A lone phenylalanine sits on a beta strand in this binding site on prefoldin subunit 2, from a fungus of uncertain classification. The site combines a pair of strands, joined by a glycine-rich turn, with a helical surface of aliphatic and polar side chains.

The target sequence: MSSSSGSTSKAAAASSARPSDQELTQTYNTMKSELSQLAQKIGELETEADEHTLVIDTLTPLDPDRKCFRLVGGVLVERTVKEVLPALKTNQEGIKTVTLQLVQKYKSKEDEFNAFQRKYNIQVRQ

The starting design, an 85-residue helical minibinder: MSLRERYEAVLARHLRIIRRVGREMAELADLMERIARRASVDDLAQLALMAREMASGSPEELRRYYEEYRRAVERFKERVEEENQ

A model of the two together, with the target as the first chain:
């Protein structure tokens, strides 16, 4: 009876040897920190997009030739509403695109974190 | 919240970042707040945009361009005062 520890080997191969409590805590904190940083960046970008909407909506009904100012490389440049609006809309589209990319990354990382917690039976602390 | 109050909140958020850079930028932020009290909503929107653009810079960039920023804000102040007369 030279059986390998087949059932035990299968479980160990499927789950790997359990990392130390120190390693699990470090991985938990790292994943939690990554999610927190992503959530913060997403919130900042959403706020920035909302600020762009506010300015765009304020400027849109104005005279296209009304004077506006843009800060370009440390220099305040006099522009018109018709010149500023396209730049603001382009910036907003870029912000929204990056936001969507980060939301997708957040969801993927959240799934990884949840799987990690289930795999090692880690209780959620609040 | 009124449109003016929304812009005041946007401005305040970015000026808080600017103030942390140092004394000169804090004085500039104070000037921008004084202008905001007298500005139309349209001019307040532009002031909030300027503050956002400044706040996106590094502390080094803000110190480097301080004189340019101060000069720009002073020109903006003159425009606002002319409109109020």
């Amino acid at each position: 009876m030279s059986s390998s520890s087949g059932s035990t080997s299968k479980a160990a191969a499927a789950s790997s040897a359990r990392p130390s409590d120190q390693e699990l805590t470090q991985t938990y904190n790292t994943m939690k920190s990554e999610l927190s940083q992503l959530a913060q960046k997403i919130g900042e970008l959403e706020t920035e997009a909302d600020e762009h909407t506010l300015v765009i909506d304020t400027l849109t009904p104005l005279d296209p030739d009304r004077k506006c100012f843009r800060l370009v490389g440390g220099v305040l440049v006099e522009r018109t509403v018709k010149e500023v609006l396209p730049a603001l809309k382009t910036n907003q589209e870029g912000i929204k695109t990056v936001t969507l990319q980060l939301v997708q990354k957040y969801k993927s990382k959240e799934d990884e974190f949840n799987a990690f917690q289930r795999k090692y039976n880690i209780q959620v602390r609040q | 919240m009124s449109l003016r109050e929304r812009y005041e909140a946007v401005l305040a958020r970015h000026l808080r970042i600017i103030r942390r850079v140092g004394r000169e930028m804090a004085e500039l932020a104070d000037l921008m707040e004084r202008i905001a009290r007298r500005a139309s909503v349209d001019d307040l929107a532009q002031l909030a945009l300027m503050a956002r653009e400044m706040a996106s810079g590094s502390p080094e960039e803000l110190r480097r361009y301080y004189e340019e920023y101060r000069r720009a804000v002073e020109r903006f102040k003159e425009r606002v005062e002319e409109e109020n007369q």

Every structure and outcome here was computed, and none was checked at the bench.

At the start, the binder's helix 1 lay along target E51, L54, V55 and T58. Helix 3 spanned the target's helical surface and strands, while helix 4 met the strands and turn, including that phenylalanine, F69. A script chose changes to the binder, and each candidate was built from and compared with the current lead, the best design up to that point.

The first candidate, R13T in helix 1, came out ahead in the prediction. The arginine had rested against target T47 and formed a salt bridge with E51, whereas threonine made no lasting contact. Binder R52 picked up a bridge to target E51, which may have compensated, and binder M50 left target L76. The contacts did not fully explain the gain, but R13T was carried forward.

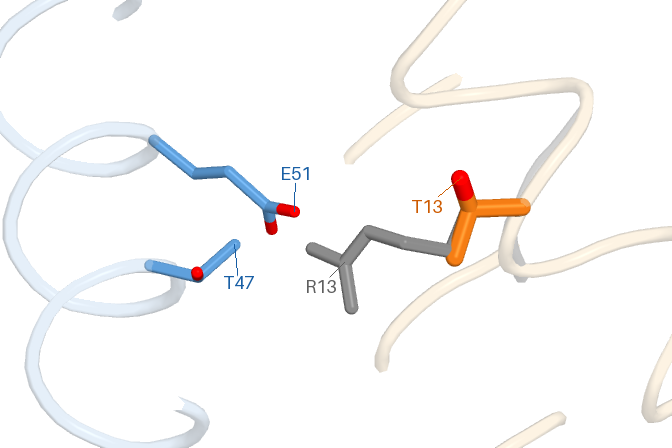
R13T, with the old side chain in gray, the new one in orange, and target T47 and E51 in blue. In every panel, a dashed line is a polar contact in that particular model; some don't hold up in repeat predictions, and the text doesn't count them.

With S40E, in a binder loop, predicted affinity fell sharply. Serine had only grazed target R66. A glutamate might seem a natural partner for that arginine, but the candidate could not be placed reliably on the target, leaving the cause unclear.

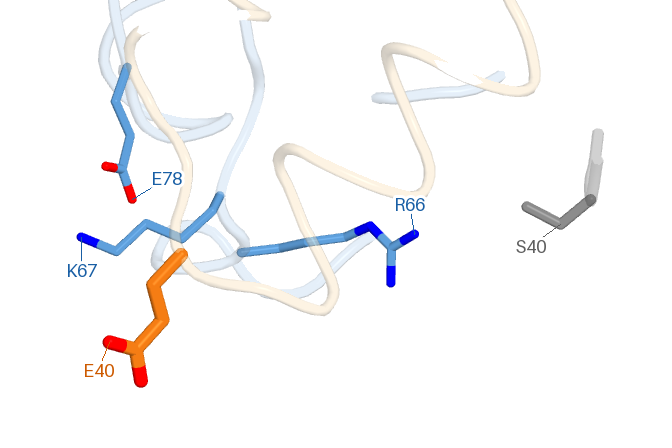
S40E laid onto the earlier pose, near target R66, K67 and E78.

A45D in helix 3 came out far behind in the prediction. Alanine had nestled against target T58, and no dependable binding mode emerged with aspartate. Burying a charge in a snug spot was probably costly.

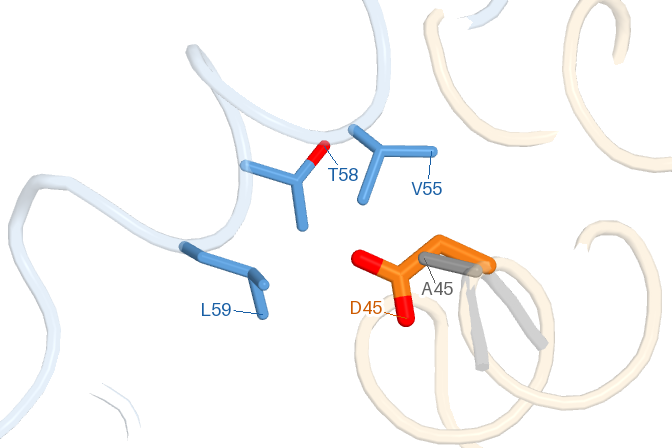
A45D superimposed on the earlier pose, with target V55, T58 and L59.

The candidate carrying R6G was predicted to bind much more weakly. The arginine had leaned on target L54, and without it the binder's placement became uncertain. Glycine offers no side chain to cover a leucine and may also have loosened helix 1.

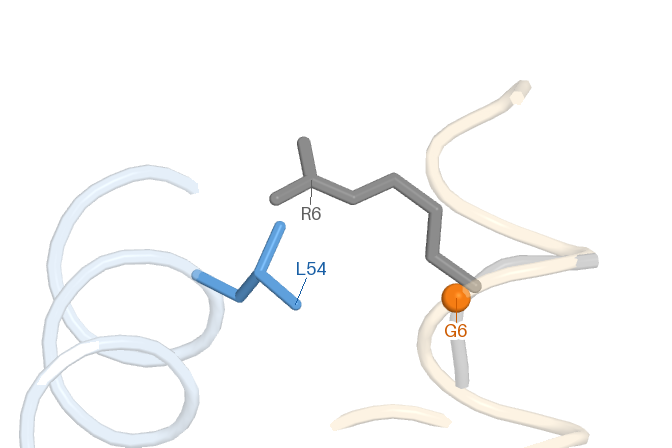
R6G beside target L54.

A45H and M50F, made together in helix 3, sent predicted affinity far down. Alanine had contacted target T58, while methionine had only brushed target L71 and L76. No trustworthy complex was found, so neither change could be singled out, though this result and A45D both fitted a shortage of room at binder position 45.

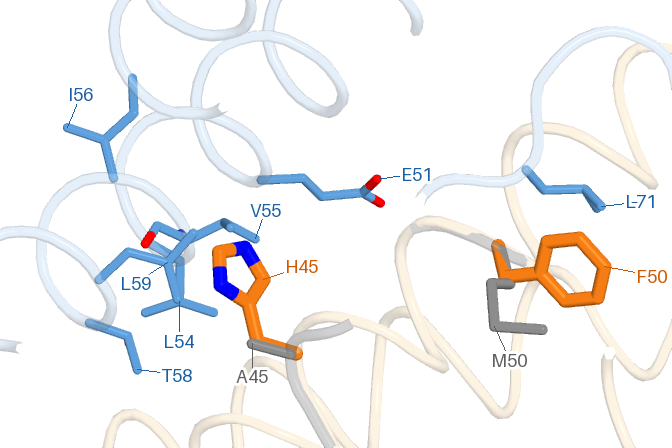
A45H and M50F laid onto the earlier pose, with target residues including V55, T58, L59 and L71.

Pairing D42Y in helix 3 with Y69F in helix 4 left predicted affinity about level. The new tyrosine kept aspartate's contact with target L62, reached L59 and R66, and hydrogen-bonded to the K67 backbone. The new phenylalanine retained contact with target L71 and G74. Binder R75 gained a bond to the target's L76 backbone, but binder D43 lost its salt bridge with target R66. The broader contact brought no net gain, and neither change was kept.

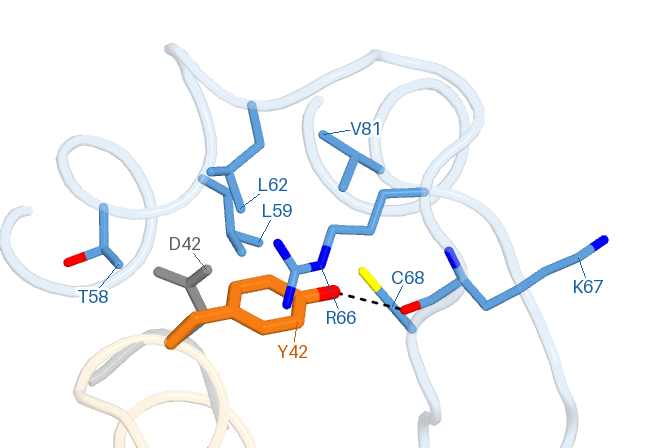
D42Y among target residues including L59, L62, R66 and K67.

V10S and E83M together finished far behind in the prediction. In helix 1, serine scarcely reached target E51, which valine had covered, and binder H14 lost its hydrogen bond to that glutamate. In helix 4, methionine gave up a salt bridge with target R66 for a glancing contact. Either change could have been responsible.

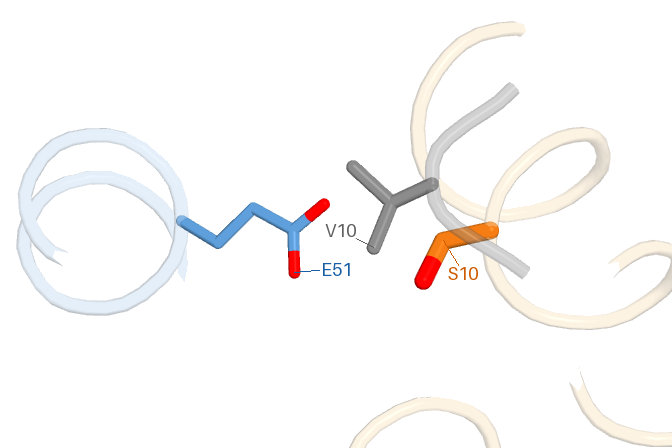
V10S next to target E51.

The combination of E53Q in helix 3 and E68N in helix 4 was predicted to bind much more tightly. Binder E53 had simply rested on target L71, whereas glutamine lay against R70 and L71 and hydrogen-bonded to the backbones of target F69 and L71. Binder E68 had hardly reached target G74, whereas asparagine met V75 and bonded to the L76 backbone.

Nearby, binder M50 settled on target F69, binder M54 moved from target L71 to L76, and binder Y65 met target V75, although binder Q46 lost its bond to the target's F69 backbone. Amides can donate hydrogen bonds as well as accept them, which plausibly suited exposed strand edges better than carboxylates did. The credit belonged to the pair, and both entered the current lead.

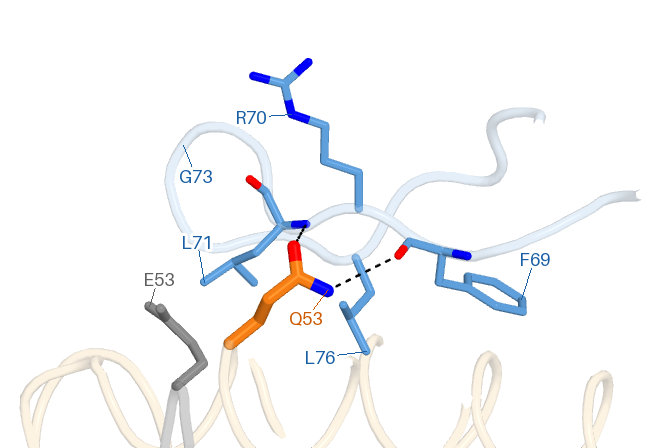
E53Q with target F69, R70, L71, G73 and L76.

Predicted affinity fell with Y7F in helix 1. The ring still lay across target L54, V55 and T58, but removing the hydroxyl erased the hydrogen bonds to T58 and the L54 and V55 backbones. Contacts along helix 3 also shuffled, though the missing polar anchor was the simplest explanation.

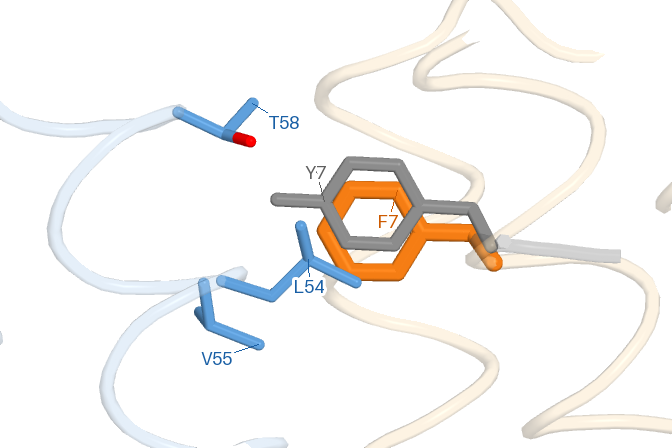
Y7F against target L54, V55 and T58.

A candidate with V41S in helix 3 and A72V in helix 4 came out far behind in the prediction. Binder V41 had only skimmed target T58, while binder A72 had sat against target F69 and L76. Valine might have crowded that strand surface, or serine might have unsettled the binder's fold, but without a credible complex both remained guesses.

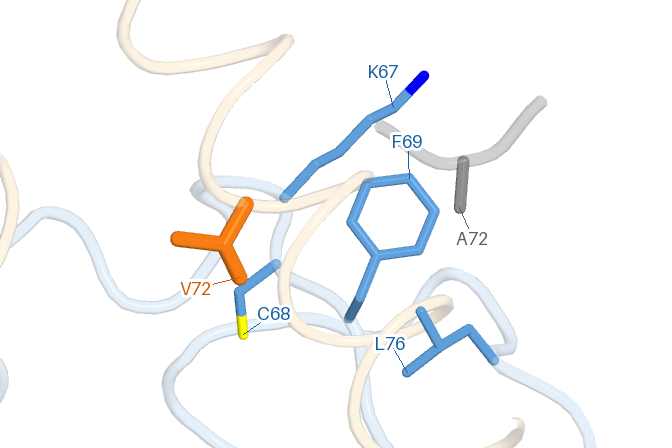
A72V overlaid on the earlier pose, with target K67, C68, F69 and L76.

T13R, restoring the original helix 1 residue, was predicted to bind more weakly. Where threonine had no stable partner, arginine regained its salt bridge with target E51, and binder R52 gained contact with target H52. The predictions had again preferred threonine, for reasons the contacts did not reveal.

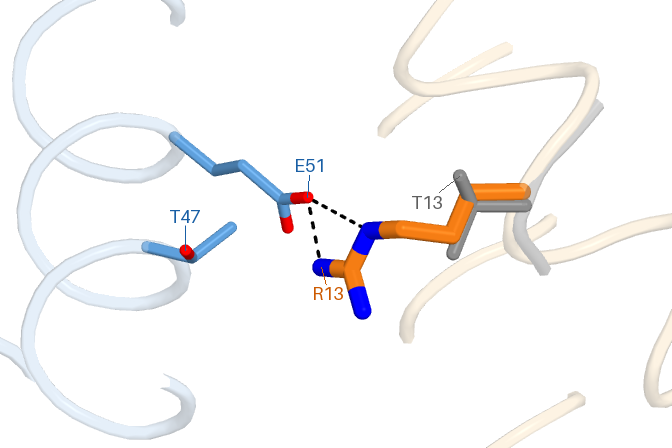
T13R near target T47 and E51.

Y65F in helix 4 lowered predicted affinity. Tyrosine had covered target G74 and V75, but phenylalanine held no consistent contact, and binder M50 and Q53 lost their hold on target F69. The hydroxyl may have helped seat this part of the helix at the turn.

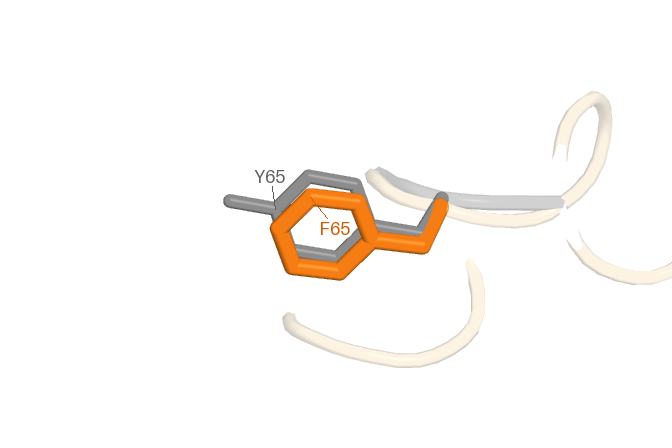
Y65F, with the old binder laid onto the new pose and no target residue near enough to draw.

R75H, also in helix 4, came out behind in the prediction. Arginine and histidine alike made only marginal contact with target F69 and E78, so the interface offered no clear explanation.

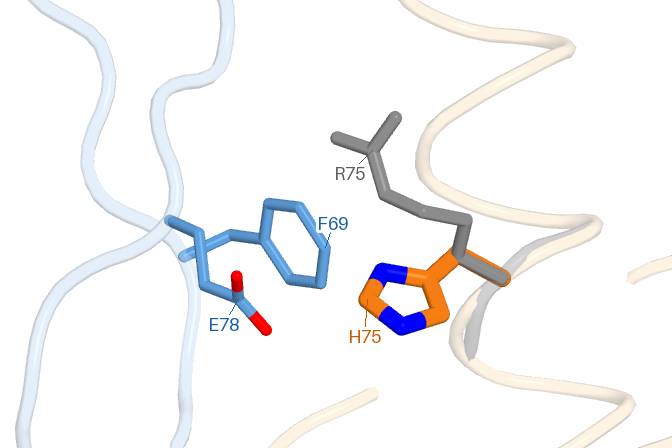
R75H beside target F69 and E78.

With L49I in helix 3, predicted affinity dropped steeply. Leucine had spanned target V55 and L88, while isoleucine reached only V55. The two are the same size, but isoleucine branches closer to the backbone, suggesting that this hydrophobic patch was sensitive to shape.

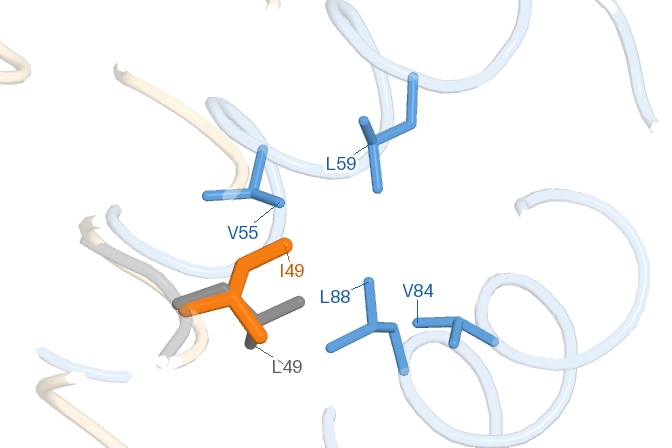
L49I among target V55, L59, V84 and L88.

The L3F candidate was predicted to bind far more weakly. Both side chains touched target L54 from the start of helix 1. The losses appeared farther away, where binder Q53 let go of target F69 and R70, and binder M54 left target L76. The larger ring perhaps shifted how the binder sat.

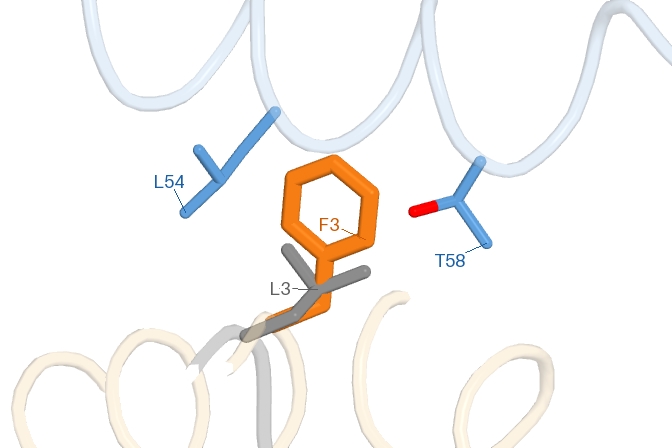
L3F with target L54 and T58.

N68Y in helix 4 landed far behind in the prediction. Asparagine's contact with target V75 and its bond to the L76 backbone gave way to a ring resting on G74. Binder M50 and Q53 also lost target F69, although binder Q46 and R79 picked it up. Tyrosine was probably too long to meet the strand as the short amide had.

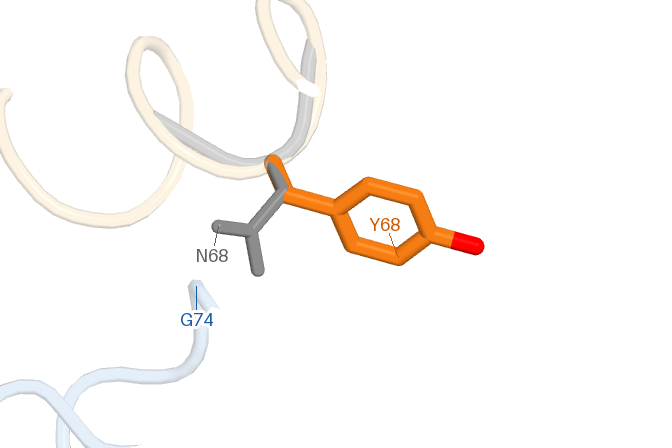
N68Y near target G74, with the old binder laid onto the new pose.

Y7H came out about even in the prediction. Histidine stayed against target L54 and V55 and kept the hydrogen bond to T58, though not those to the backbone. Set beside Y7F, this suggested that the T58 bond was the valuable one. Binder D42 gained a salt bridge with target R66, while binder Q53 and N68 lost their bonds to target F69 and L76, respectively. The current lead kept its tyrosine.

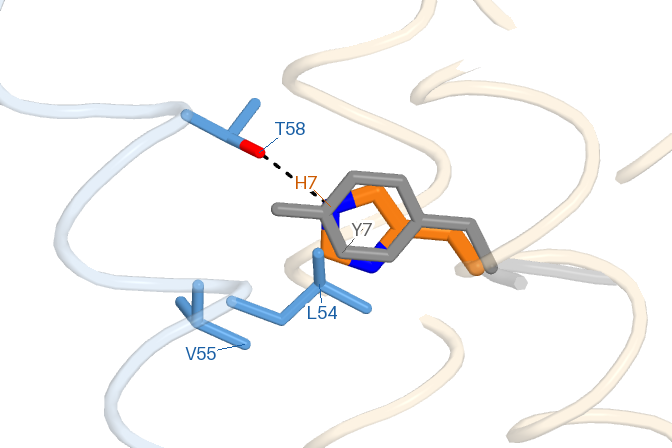
Y7H against target L54, V55 and T58.

Predicted affinity rose with R52M in helix 3. Arginine had lain against target E48 in a salt bridge, whereas methionine settled across target E51, H52 and V55. Exposed salt bridges compete with water, so a flexible nonpolar chain covering this surface may have been worth more. R52M joined the current lead.

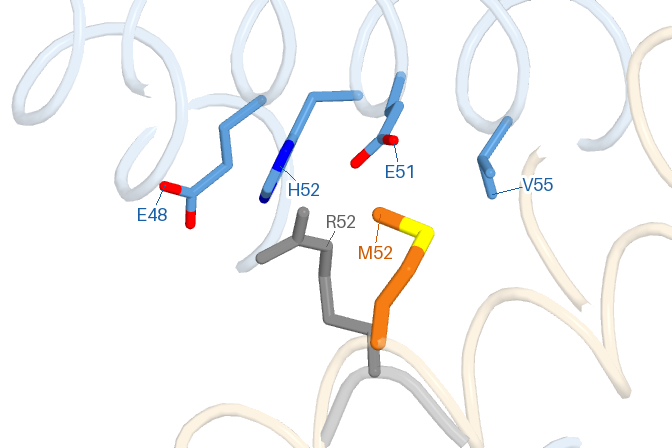
R52M with target E48, E51, H52 and V55.

H14N in helix 1, combined with Y65N in helix 4, was predicted to bind more weakly. Binder N14 kept a hydrogen bond to target E51 but lacked histidine's close fit against it. Binder N65 still touched target V75 and exchanged ring contact with G74 for a backbone bond. Smaller side chains may have covered too little surface, but their effects could not be separated, and neither was kept.

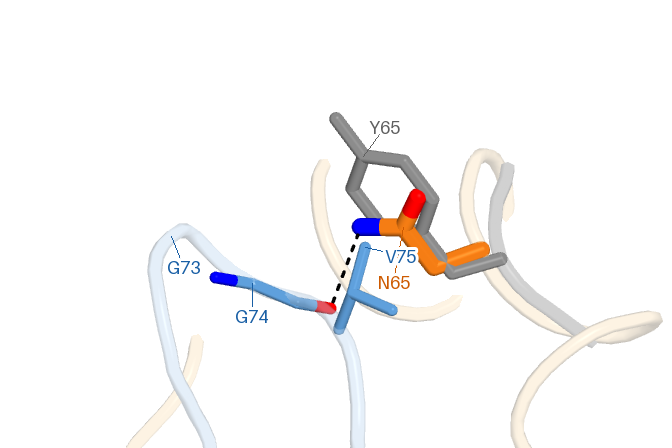
Y65N at target G73, G74 and V75.

The best design overall carried R13T, R52M, E53Q and E68N. It came out far ahead of the start in the prediction, with a confidently modelled interface.

Its sequence: MSLRERYEAVLATHLRIIRRVGREMAELADLMERIARRASVDDLAQLALMAMQMASGSPEELRRYYENYRRAVERFKERVEEENQ

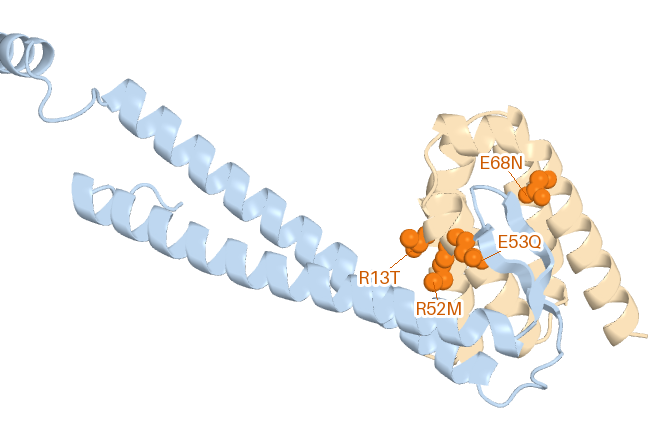
The whole final complex, with the target in pale blue, the binder in pale orange, and side chains that differ from the start as orange spheres.

Along the target's strands, the predictions favored neutral amides able to reach the backbone at F69, L71 and L76. Binder Q53 and N68 supplied these and together gave the largest gain, flanked by binder Y65 at the turn and the small A72 against target F69. On the target's helical surface, they favored well-fitted packing: binder L3 and R6 against target L54, binder L49 between target V55 and L88, and binder M52 across target E51, H52 and V55. Binder position 7 did best with a ring that could hydrogen-bond to target T58, and position 45 with alanine. Binder V10 and H14 at target E51, and binder E83 at target R66, also looked worth keeping, though they were changed only in paired candidates.

The predictions argued against charge at binder position 45, large rings at 3 and 68, glycine at 6, isoleucine at 49, histidine at 75, and phenylalanine in place of tyrosine at 7 or 65. Nor did they reward salt bridges for their own sake: at binder positions 13 and 52, threonine and methionine were favored over arginines that paired with the target's glutamates.